# Mutating a nanobody against DinB

The target was the damage-inducible protein DinB from Pedobacter sp.

Target sequence: MPNLFSNQYQLIQESRSVVLDFLETTVKTDIVTPVSAYRAKTISSMLVHITNVYFQWIGNFGLQQQIELFDDYSITQIQMIRSMFEEVDSLVEIFIERYGAHPEHVMAGMISGQGRVDTTVTSLFTHVITHEFHHKGQIMSMMRLIGYIPPDADIIRF

Starting nanobody, numbered sequentially along the chain: QVQLVESGGGLVQPGGSLRLSCVDSRSDEDVISTNWYRQAPGKERELVAALFPVFGGIYADSVKGRFTISRDNAKNTVYLQMRDLKPEDTAVYYCNLKLRGGRPSDPWGQGTQVTVSS

Computed backbone of the complex, before any changes:
């Protein structure tokens, strides 16, 4: 049976697809335009940052892997960024398969830069998906600052 | 018709090493990951390792630190280097692809037998 995490993640992916499609078809190479209000960060660097948080929390912490994180500025092509998110999705699917039936299961471990962390499956999953949406909001703001009208990328869309 | 070809299995003593190969003669354009699975008699098939072109390899808990997955792009070959082999690693090992669009991978091949025994 599908579980709540799987259903929620599918909704996250659908919202992300709207943003990525717009970036690919409309914003194009402006995804590398520095945005001064965001300390010269770029839309592409924010997207890579989102993938790094999934790699770190789902992959390294949750699945006890040793994935090296990317420099936020090292990947600037939208097609490569899509590939990164496809790989994130596979990692999340593995995580949900392993832990999705146990939402209150306690996870403890070490994470680089933070030391010891205690959390639950629900908290960890919620952390990464809400982190993505926080930065999605910043990406939408960056689009407006560089002259685009961003699409409606809410979960419930009109 | 193109299919994955696994090789490199065999009989080895505990503590020994083997390197499995998975050759794919097609393009990797639609491939999200190349995966190694294993199935011991009477057990379910389990993921052993997966190689993702962008972020690299992941591993099952039972093989972390002993197995390494890698790719030689010039030969279109993915390798599973197995070290410090244990009797519980005895299984048929299969290579498989995860494809874009959520499509099923190619049908399973015959696999390659790994036997770890005194």
């Amino acid at each position: 049976m599908p579980n709540l995490f799987s259903n929620q993640y599918q909704l996250i992916q659908e919202s992300r697809s709207v943003v990525l499609d717009f970036l690919e078809t409309t914003v194009k190479t402006d995804i590398v335009t520095p945005v001064s209000a965001y300390r010269a960060k770029t839309i592409s660097s924010m997207l890579v940052h989102i993938t790094n948080v999934y790699f770190q929390w789902i992959g390294n912490f949750g699945l006890q892997q040793q994935i090296e994180l990317f420099d936020d500025y090292s990947i600037t092509q939208i097609q490569m960024i899509r590939s990164m998110f496809e790989e994130v999705d596979s990692l999340v699917e593995i995580f949900i398969e392993r832990y999705g039936a146990h939402p209150e299961h306690v996870m403890a471990g070490m994470i680089s830069g933070q030391g010891r962390v205690d959390t639950t499956v629900t908290s960890l999953f919620t952390h990464v998906i809400t982190h993505e949406f926080h930065h999605k909001g910043q990406i939408m703001s960056m689009m407006r600052l560089i002259g685009y009208i961003p699409p409606d990328a809410d979960i419930i869309r009109f | 018709q193109v299919q994955l070809v696994e090789s490199g299995g065999g009989l080895v003593q505990p503590g020994g090493s083997l390197r499995l190969s998975c050759v794919d003669s097609r393009s990797d354009e639609d491939v999200i990951s190349t995966n190694w699975y294993r199935q011991a008699p009477g057990k379910e098939r389990e993921l052993v390792a997966a190689l993702f072109p962008v972020f690299g390899g992941i591993y099952a808990d039972s093989v972390k630190g002993r197995f390494t997955i890698s790719r030689d792009n010039a030969k279109n070959t993915v390798y599973l280097q197995m070290r410090d082999l244990k009797p519980e690693d005895t299984a048929v090992y299969y290579c498989n692809l995860k494809l874009r669009g959520g499509r099923p991978s190619d049908p399973w091949g015959q696999g390659t037998q790994v036997t770890v025994s005194s």

All structures and binding outcomes described here were computed, and none were measured.

## Trial 1: F52Q/F55S

The CDR2 mutations F52Q/F55S made the starting nanobody far less likely to bind, by the model. Binder F52 had rested against target E87 and S90, while binder F55 had lain against the target's own F55, I67, F70 and E87. With polar side chains replacing both rings, the variant could not be placed reliably, probably because too much nonpolar packing was lost. The starting design remained the parent.

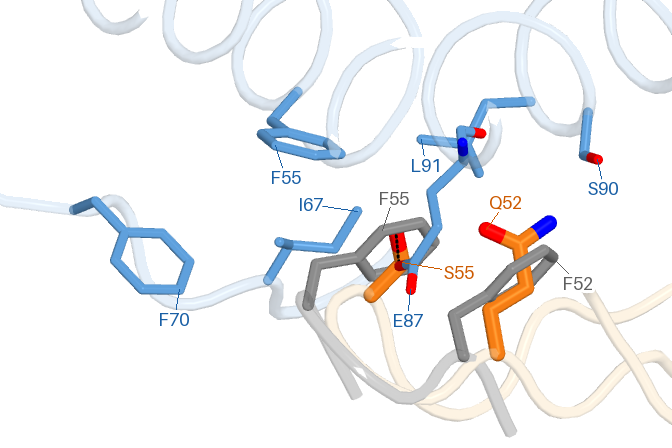
F52Q/F55S is shown near target F55, I67, F70, E87 and S90, with old side chains gray, new ones orange and target residues blue. Throughout, dashed lines are the polar contacts of just the one model drawn; a bond that most other predictions lack is treated as absent in the text.

## Trial 2: D28V/V54L

D28V/V54L was superior by the score and became the parent. Binder V54 had touched target F70 and E87. The longer leucine met S83, M84 and E87 on a target helix and kept the backbone hydrogen bond to E87. Binder L47, in the framework, also gained contact with target I94. Position 28 in CDR1 made no lasting contact before or after, so a better fit at 54 was the likelier cause, though neither mutation was tested alone.

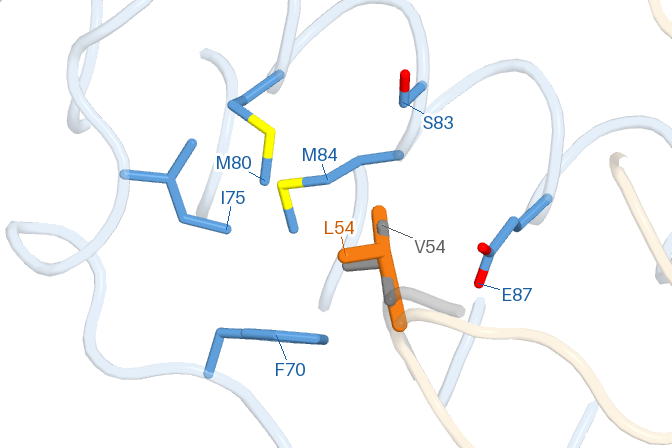
V54L is shown with target F70, S83, M84 and E87.

## Trial 3: L54D/F55Y

With L54D/F55Y, the design was far inferior by the score and was dropped. No dependable binding arrangement emerged. Aspartate would have put a negative charge where leucine had met target M84 and the acidic E87, and tyrosine would have brought a hydroxyl toward nonpolar target F55 and I67. Either mismatch could have been responsible.

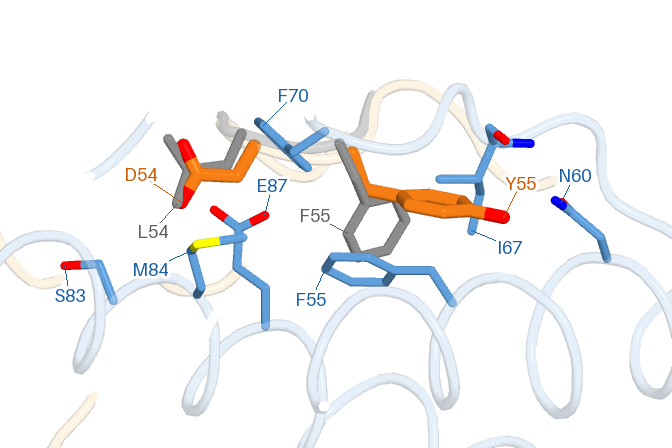
L54D/F55Y is overlaid on the parent's pose beside target F55, I67, M84 and E87.

## Trial 4: F55I/R100Y

F55I/R100Y left the nanobody about as likely to bind, by the model, and the parent stayed. Isoleucine preserved the packing against target F55 and I67 and the backbone hydrogen bond to E87, suggesting that a ring was unnecessary here. In CDR3, tyrosine still touched target E86 but gave up arginine's salt bridge, and binder I32 lost contact with target E87. The mutations may each have been neutral or may have cancelled out.

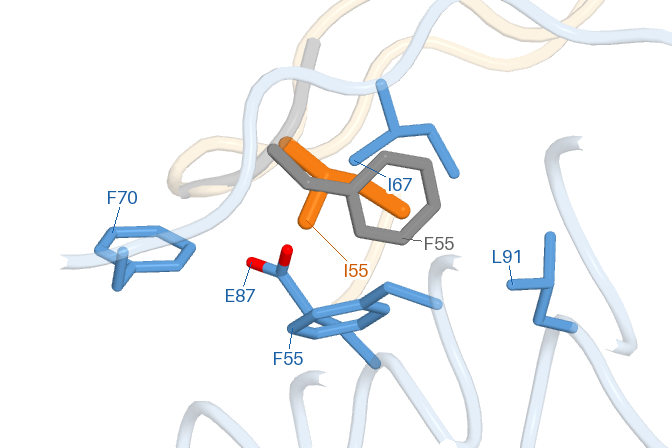
F55I is shown among target F55, I67, F70, E87 and L91.

## Trial 5: V31I/I32L/F55I

V31I/I32L/F55I gave a new parent that was more likely to bind, by the model. Binder I55 now reached target L91 as well as F55 and I67, a nonpolar patch suited to a branched hydrocarbon. In CDR1, L32 lay against target E86 and E87 as isoleucine had, while position 31 stayed out of steady contact. Binder R100 gained a salt bridge to target E87, and binder K98 lost its packing against target S90. No single mutation could be credited.

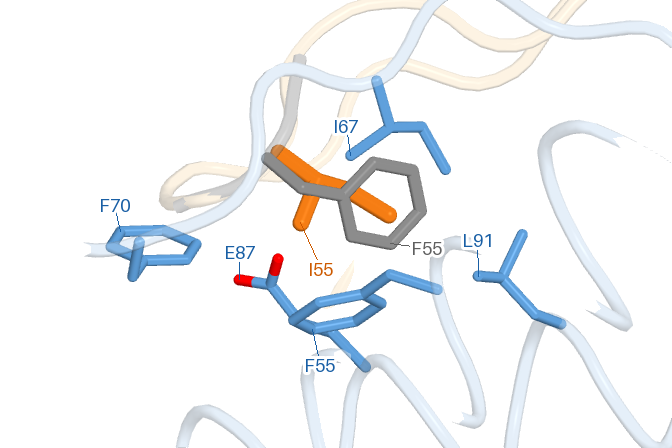
F55I appears beside target F55, I67, E87 and L91.

## Trial 6: F52L/R100Y

By the score, F52L/R100Y was far inferior to the parent. Binder L52 still met target E87 and S90, although leucine offers less surface than a phenyl ring. Binder Y100 rested against target S83 and E86, replacing salt bridges to E86 and E87. Since R100Y had been tolerated in trial 4, the loss of the ring at 52 was the stronger suspect.

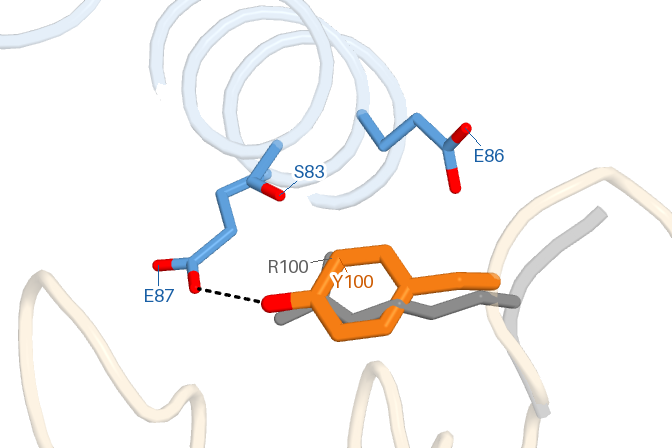
R100Y is shown with target S83, E86 and E87.

## Trial 7: F52L/R100Y/P104G

F52L/R100Y/P104G was less likely to bind than the parent, by the model, and was not kept. Binder L52 again touched target E87 and S90, and binder Y100 touched target E86 without a salt bridge. Adding P104G softened the setback of trial 6, but this CDR3 position had no persistent target contact with either residue. The contacts did not explain the difference.

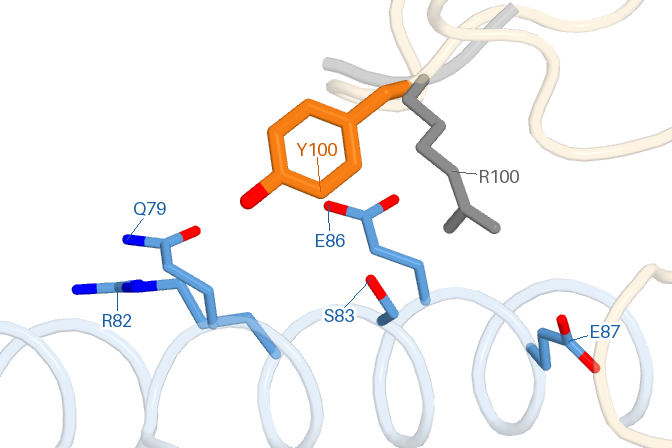
R100Y appears near target R82, S83, E86 and E87.

## Trial 8: L32H/F52L

The pair L32H/F52L proved far inferior by the score. Both positions kept their packing partners, and histidine even added a hydrogen bond to target S90. Binder I55 gained contact with target E87, while binder R100 lost its salt bridge to that residue. F52L had now accompanied a decline without R100Y, strengthening the inference that the phenyl ring mattered, although histidine may also have carried a cost.

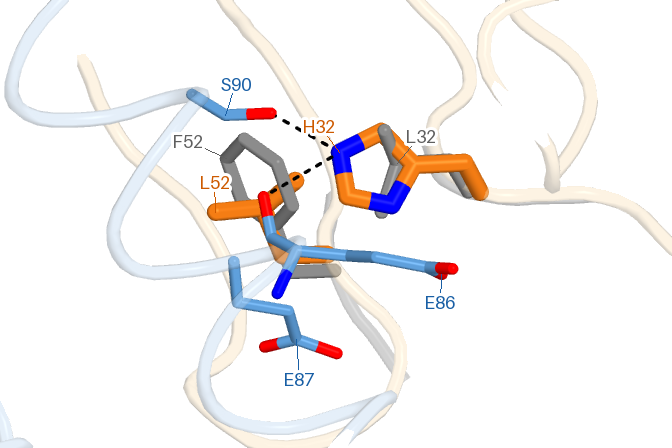
L32H/F52L is shown with target E86, E87 and S90.

## Trial 9: F52D/I55V

After F52D/I55V, binding was far less likely, by the model, and the complex had no trustworthy geometry. Aspartate replaced a ring that had lain against target E87, plausibly causing charge repulsion. Valine, one carbon smaller than isoleucine, may also have covered target F55, I67 and L91 less fully.

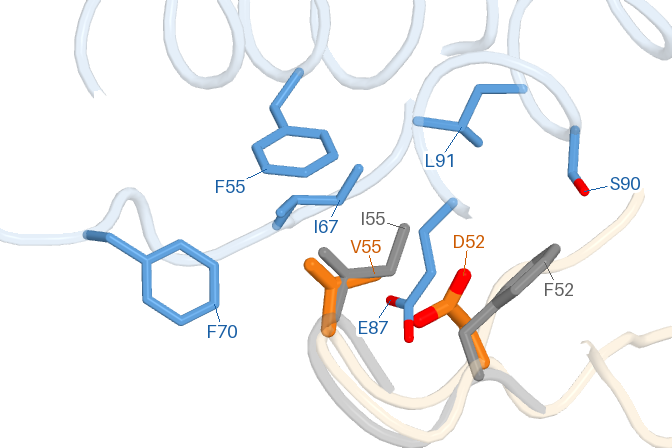
F52D/I55V is overlaid on the parent's pose near target F55, I67, E87, S90 and L91.

## Trial 10: T34H/F52L/R100Y

T34H/F52L/R100Y came out far inferior by the score. Position 34 in CDR1 did not engage the target steadily in either form. Binder L52 kept contact with target E87 but lost S90, and binder Y100 exchanged arginine's salt bridges for packing against target S83 and E86. Adding T34H thus failed to rescue the pair from trial 6.

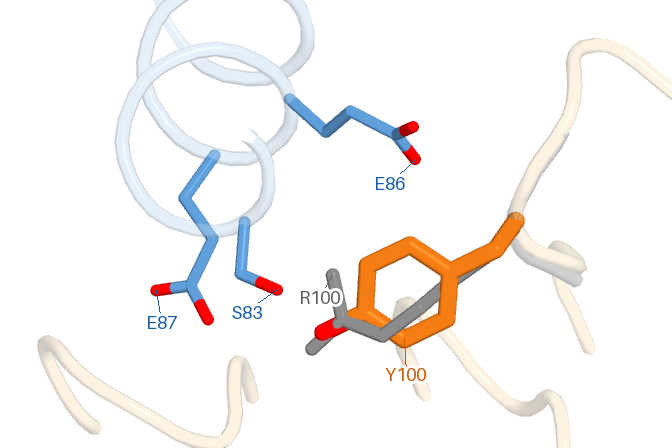
R100Y is drawn beside target S83, E86 and E87.

## Trial 11: L54P/Y59M/R100W

The nanobody carrying L54P/Y59M/R100W was far less likely to bind, by the model, and its placement was uncertain. Proline lacks an amide hydrogen and restricts the main chain, so it may have broken the backbone hydrogen bond from binder position 54 to target E87. Tryptophan could not replace the salt bridges to target E86 and E87. Binder Y59 had bonded to target Q65 through its backbone, leaving methionine's effect unclear.

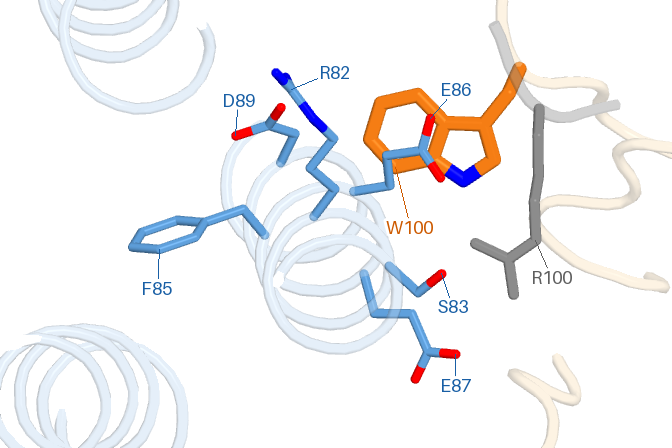
R100W is overlaid on the parent's pose near target S83, E86 and E87.

## Trial 12: L99F/R100Y

L99F/R100Y was about level with the parent by the score and was not adopted. Binder F99 only grazed target E86. Binder Y100 lay against target S83 and E86 and formed a hydrogen bond to E87. These contacts may have offset the loss of arginine's salt bridges and of the bridge between binder K98 and target E93.

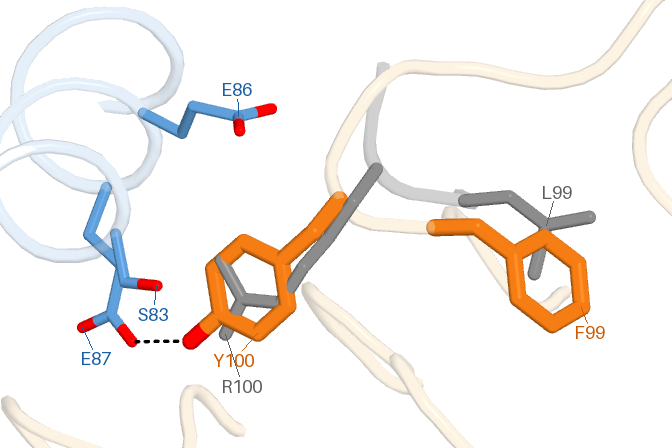
L99F/R100Y is shown with target S83, E86 and E87.

## Trial 13: P53S/R100Y

P53S/R100Y made the design more likely to bind, by the model, and both mutations were carried forward. Binder P53 had only brushed target E87, whereas serine, which has the amide hydrogen that proline lacks, formed a backbone hydrogen bond to it. Binder Y100 spread over target S83, E86 and E87 and also hydrogen-bonded to E87. Elsewhere, binder F52 reached target I94, and binder K98 gained a hydrogen bond to target S90. R100Y had brought no net gain in other combinations, which pointed to P53S or to cooperation between the two.

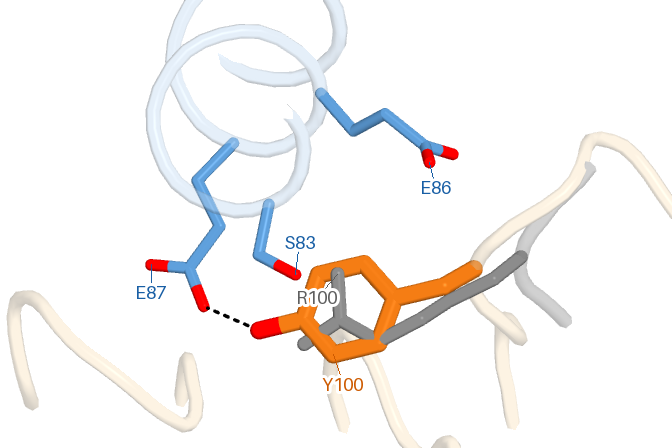
R100Y appears alongside target S83, E86 and E87.

## Trial 14: I55Y/G101N

Against the new parent, I55Y/G101N was far inferior by the score. It yielded no convincing complex. Tyrosine may have been too long or too polar for the patch of target F55, I67 and L91. Binder G101 had made a backbone hydrogen bond to target E86, and giving it a side chain may have disturbed that part of CDR3.

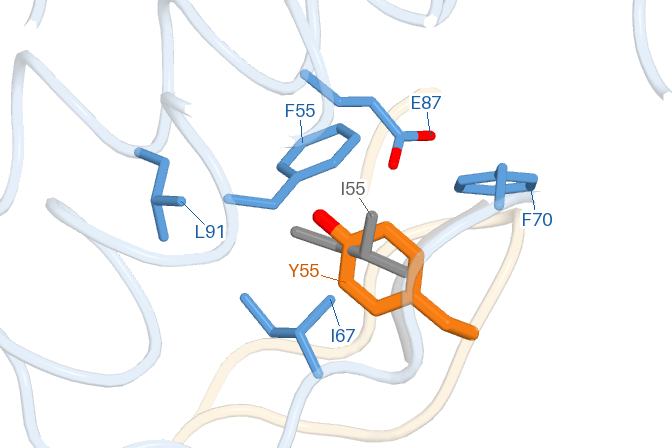
I55Y is overlaid on the parent's pose among target F55, I67, F70 and L91.

## Trial 15: F52H/G101R

F52H/G101R left the nanobody far less likely to bind, by the model, with no well-defined position on the target. Histidine is smaller and more polar than the phenylalanine that had spanned target E87, S90 and I94. Arginine might have attracted target E86, but it also removed glycine's backbone freedom. The two effects could not be separated.

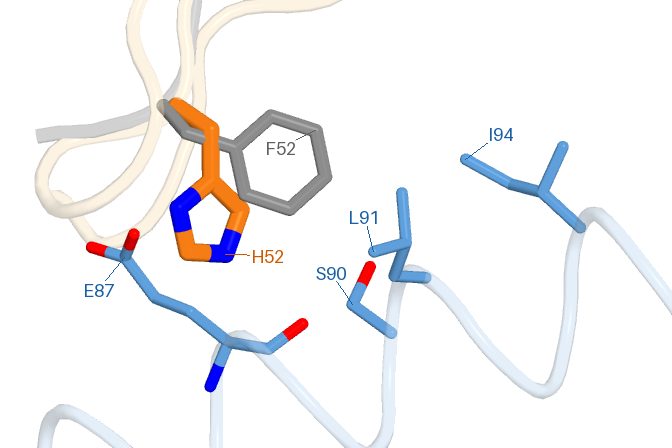
F52H is overlaid on the parent's pose beside target E87, S90, L91 and I94.

## Trial 16: F52L/I55Y/Y100M

By the score, F52L/I55Y/Y100M was far inferior, and its predicted arrangement was unreliable. It combined two CDR2 mutations already associated with declines. Methionine also lacked the ring and hydroxyl with which binder Y100 had covered target S83, E86 and E87 and bonded to E87, so both loops may have been weakened.

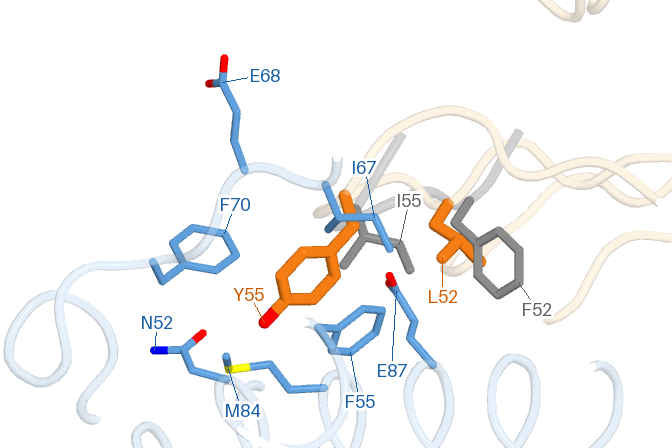
F52L/I55Y is shown near target F55, I67, F70, M84 and E87.

## Trial 17: I55Y/K98H

With I55Y/K98H, the design became far less likely to bind, by the model, and could not be positioned with confidence. Binder K98 had formed a hydrogen bond to target S90 and a salt bridge to E93, which a shorter, mostly neutral histidine would struggle to keep. Tyrosine at binder position 55 again coincided with a large decline, though it was never tried alone.

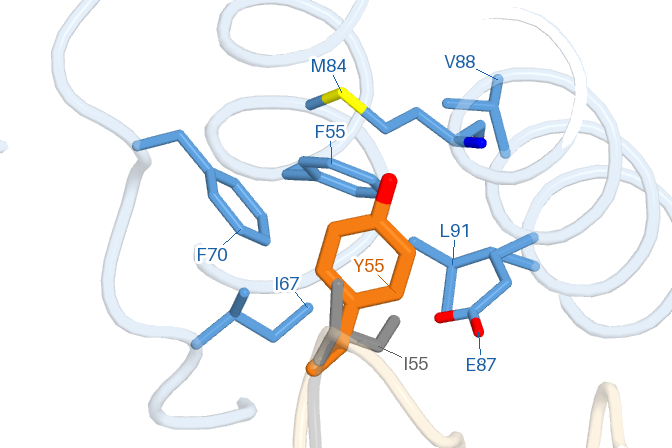
I55Y is overlaid on the parent's pose near target F55, I67, E87 and L91.

## Trial 18: L54F/G101E

L54F/G101E was far inferior by the score, so the parent stood. Binder F54 kept leucine's contacts and extended to target F70, I75 and M80. However, binder E101 placed a negative charge beside target E86, where glycine had made a backbone hydrogen bond. Binder F52 also lost target I94, and binder Y100 lost its packing and hydrogen bond with target E87. Repulsion, displacement by the larger ring, or both may have outweighed the added contact.

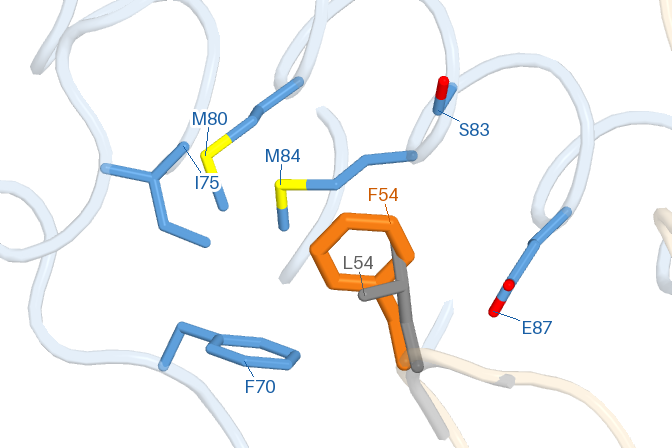
L54F is shown among target F70, I75, M80, S83, M84 and E87.

## The final design and what the target wants

The best design came from trial 13 and carried D28V/V31I/I32L/P53S/V54L/F55I/R100Y. It was far more likely to bind than the starting nanobody, by the model, and its interface was predicted with confidence.

Final sequence: QVQLVESGGGLVQPGGSLRLSCVDSRSVEDILSTNWYRQAPGKERELVAALFSLIGGIYADSVKGRFTISRDNAKNTVYLQMRDLKPEDTAVYYCNLKLYGGRPSDPWGQGTQVTVSS

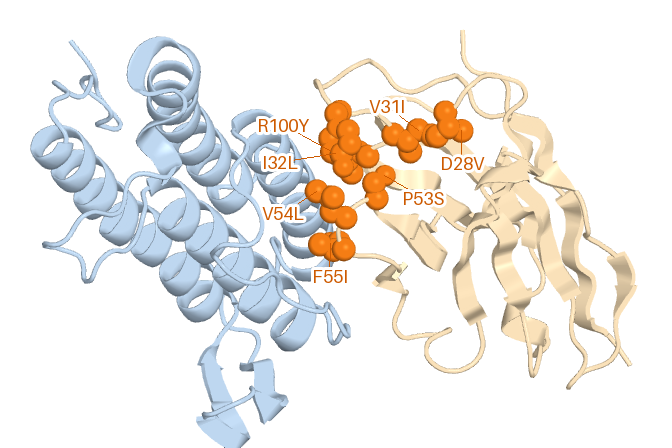
The final complex is shown with the target pale blue, the binder pale orange and side chains that differ from the start as orange spheres.

The predictions favored a CDR2 that offered backbone hydrogen bonds to target E87 from positions 53 to 55, surrounded by nonpolar side chains. That meant phenylalanine at 52 against target E87, S90 and I94, serine in place of proline at 53, and leucine at 54 against target S83 and M84. At 55, isoleucine or phenylalanine suited the patch around target F55 and I67.

In CDR3, the favored design had lysine at 98 for target S90 and E93, and glycine at 101 beside target E86. Position 100 accepted arginine for salt bridges or tyrosine for packing and hydrogen bonding, with tyrosine doing best alongside binder S53. Binder L32 added aliphatic contact with target E86 and E87. Binder L47, I58, Y59, D61 and K64 completed the interface but were never varied.

The predictions disfavored replacing binder F52 or G101, putting tyrosine or serine at 55 or proline at 54, and bringing acidic side chains near target E86 and E87. These mutations were all tried in combination, so each warning remains an inference.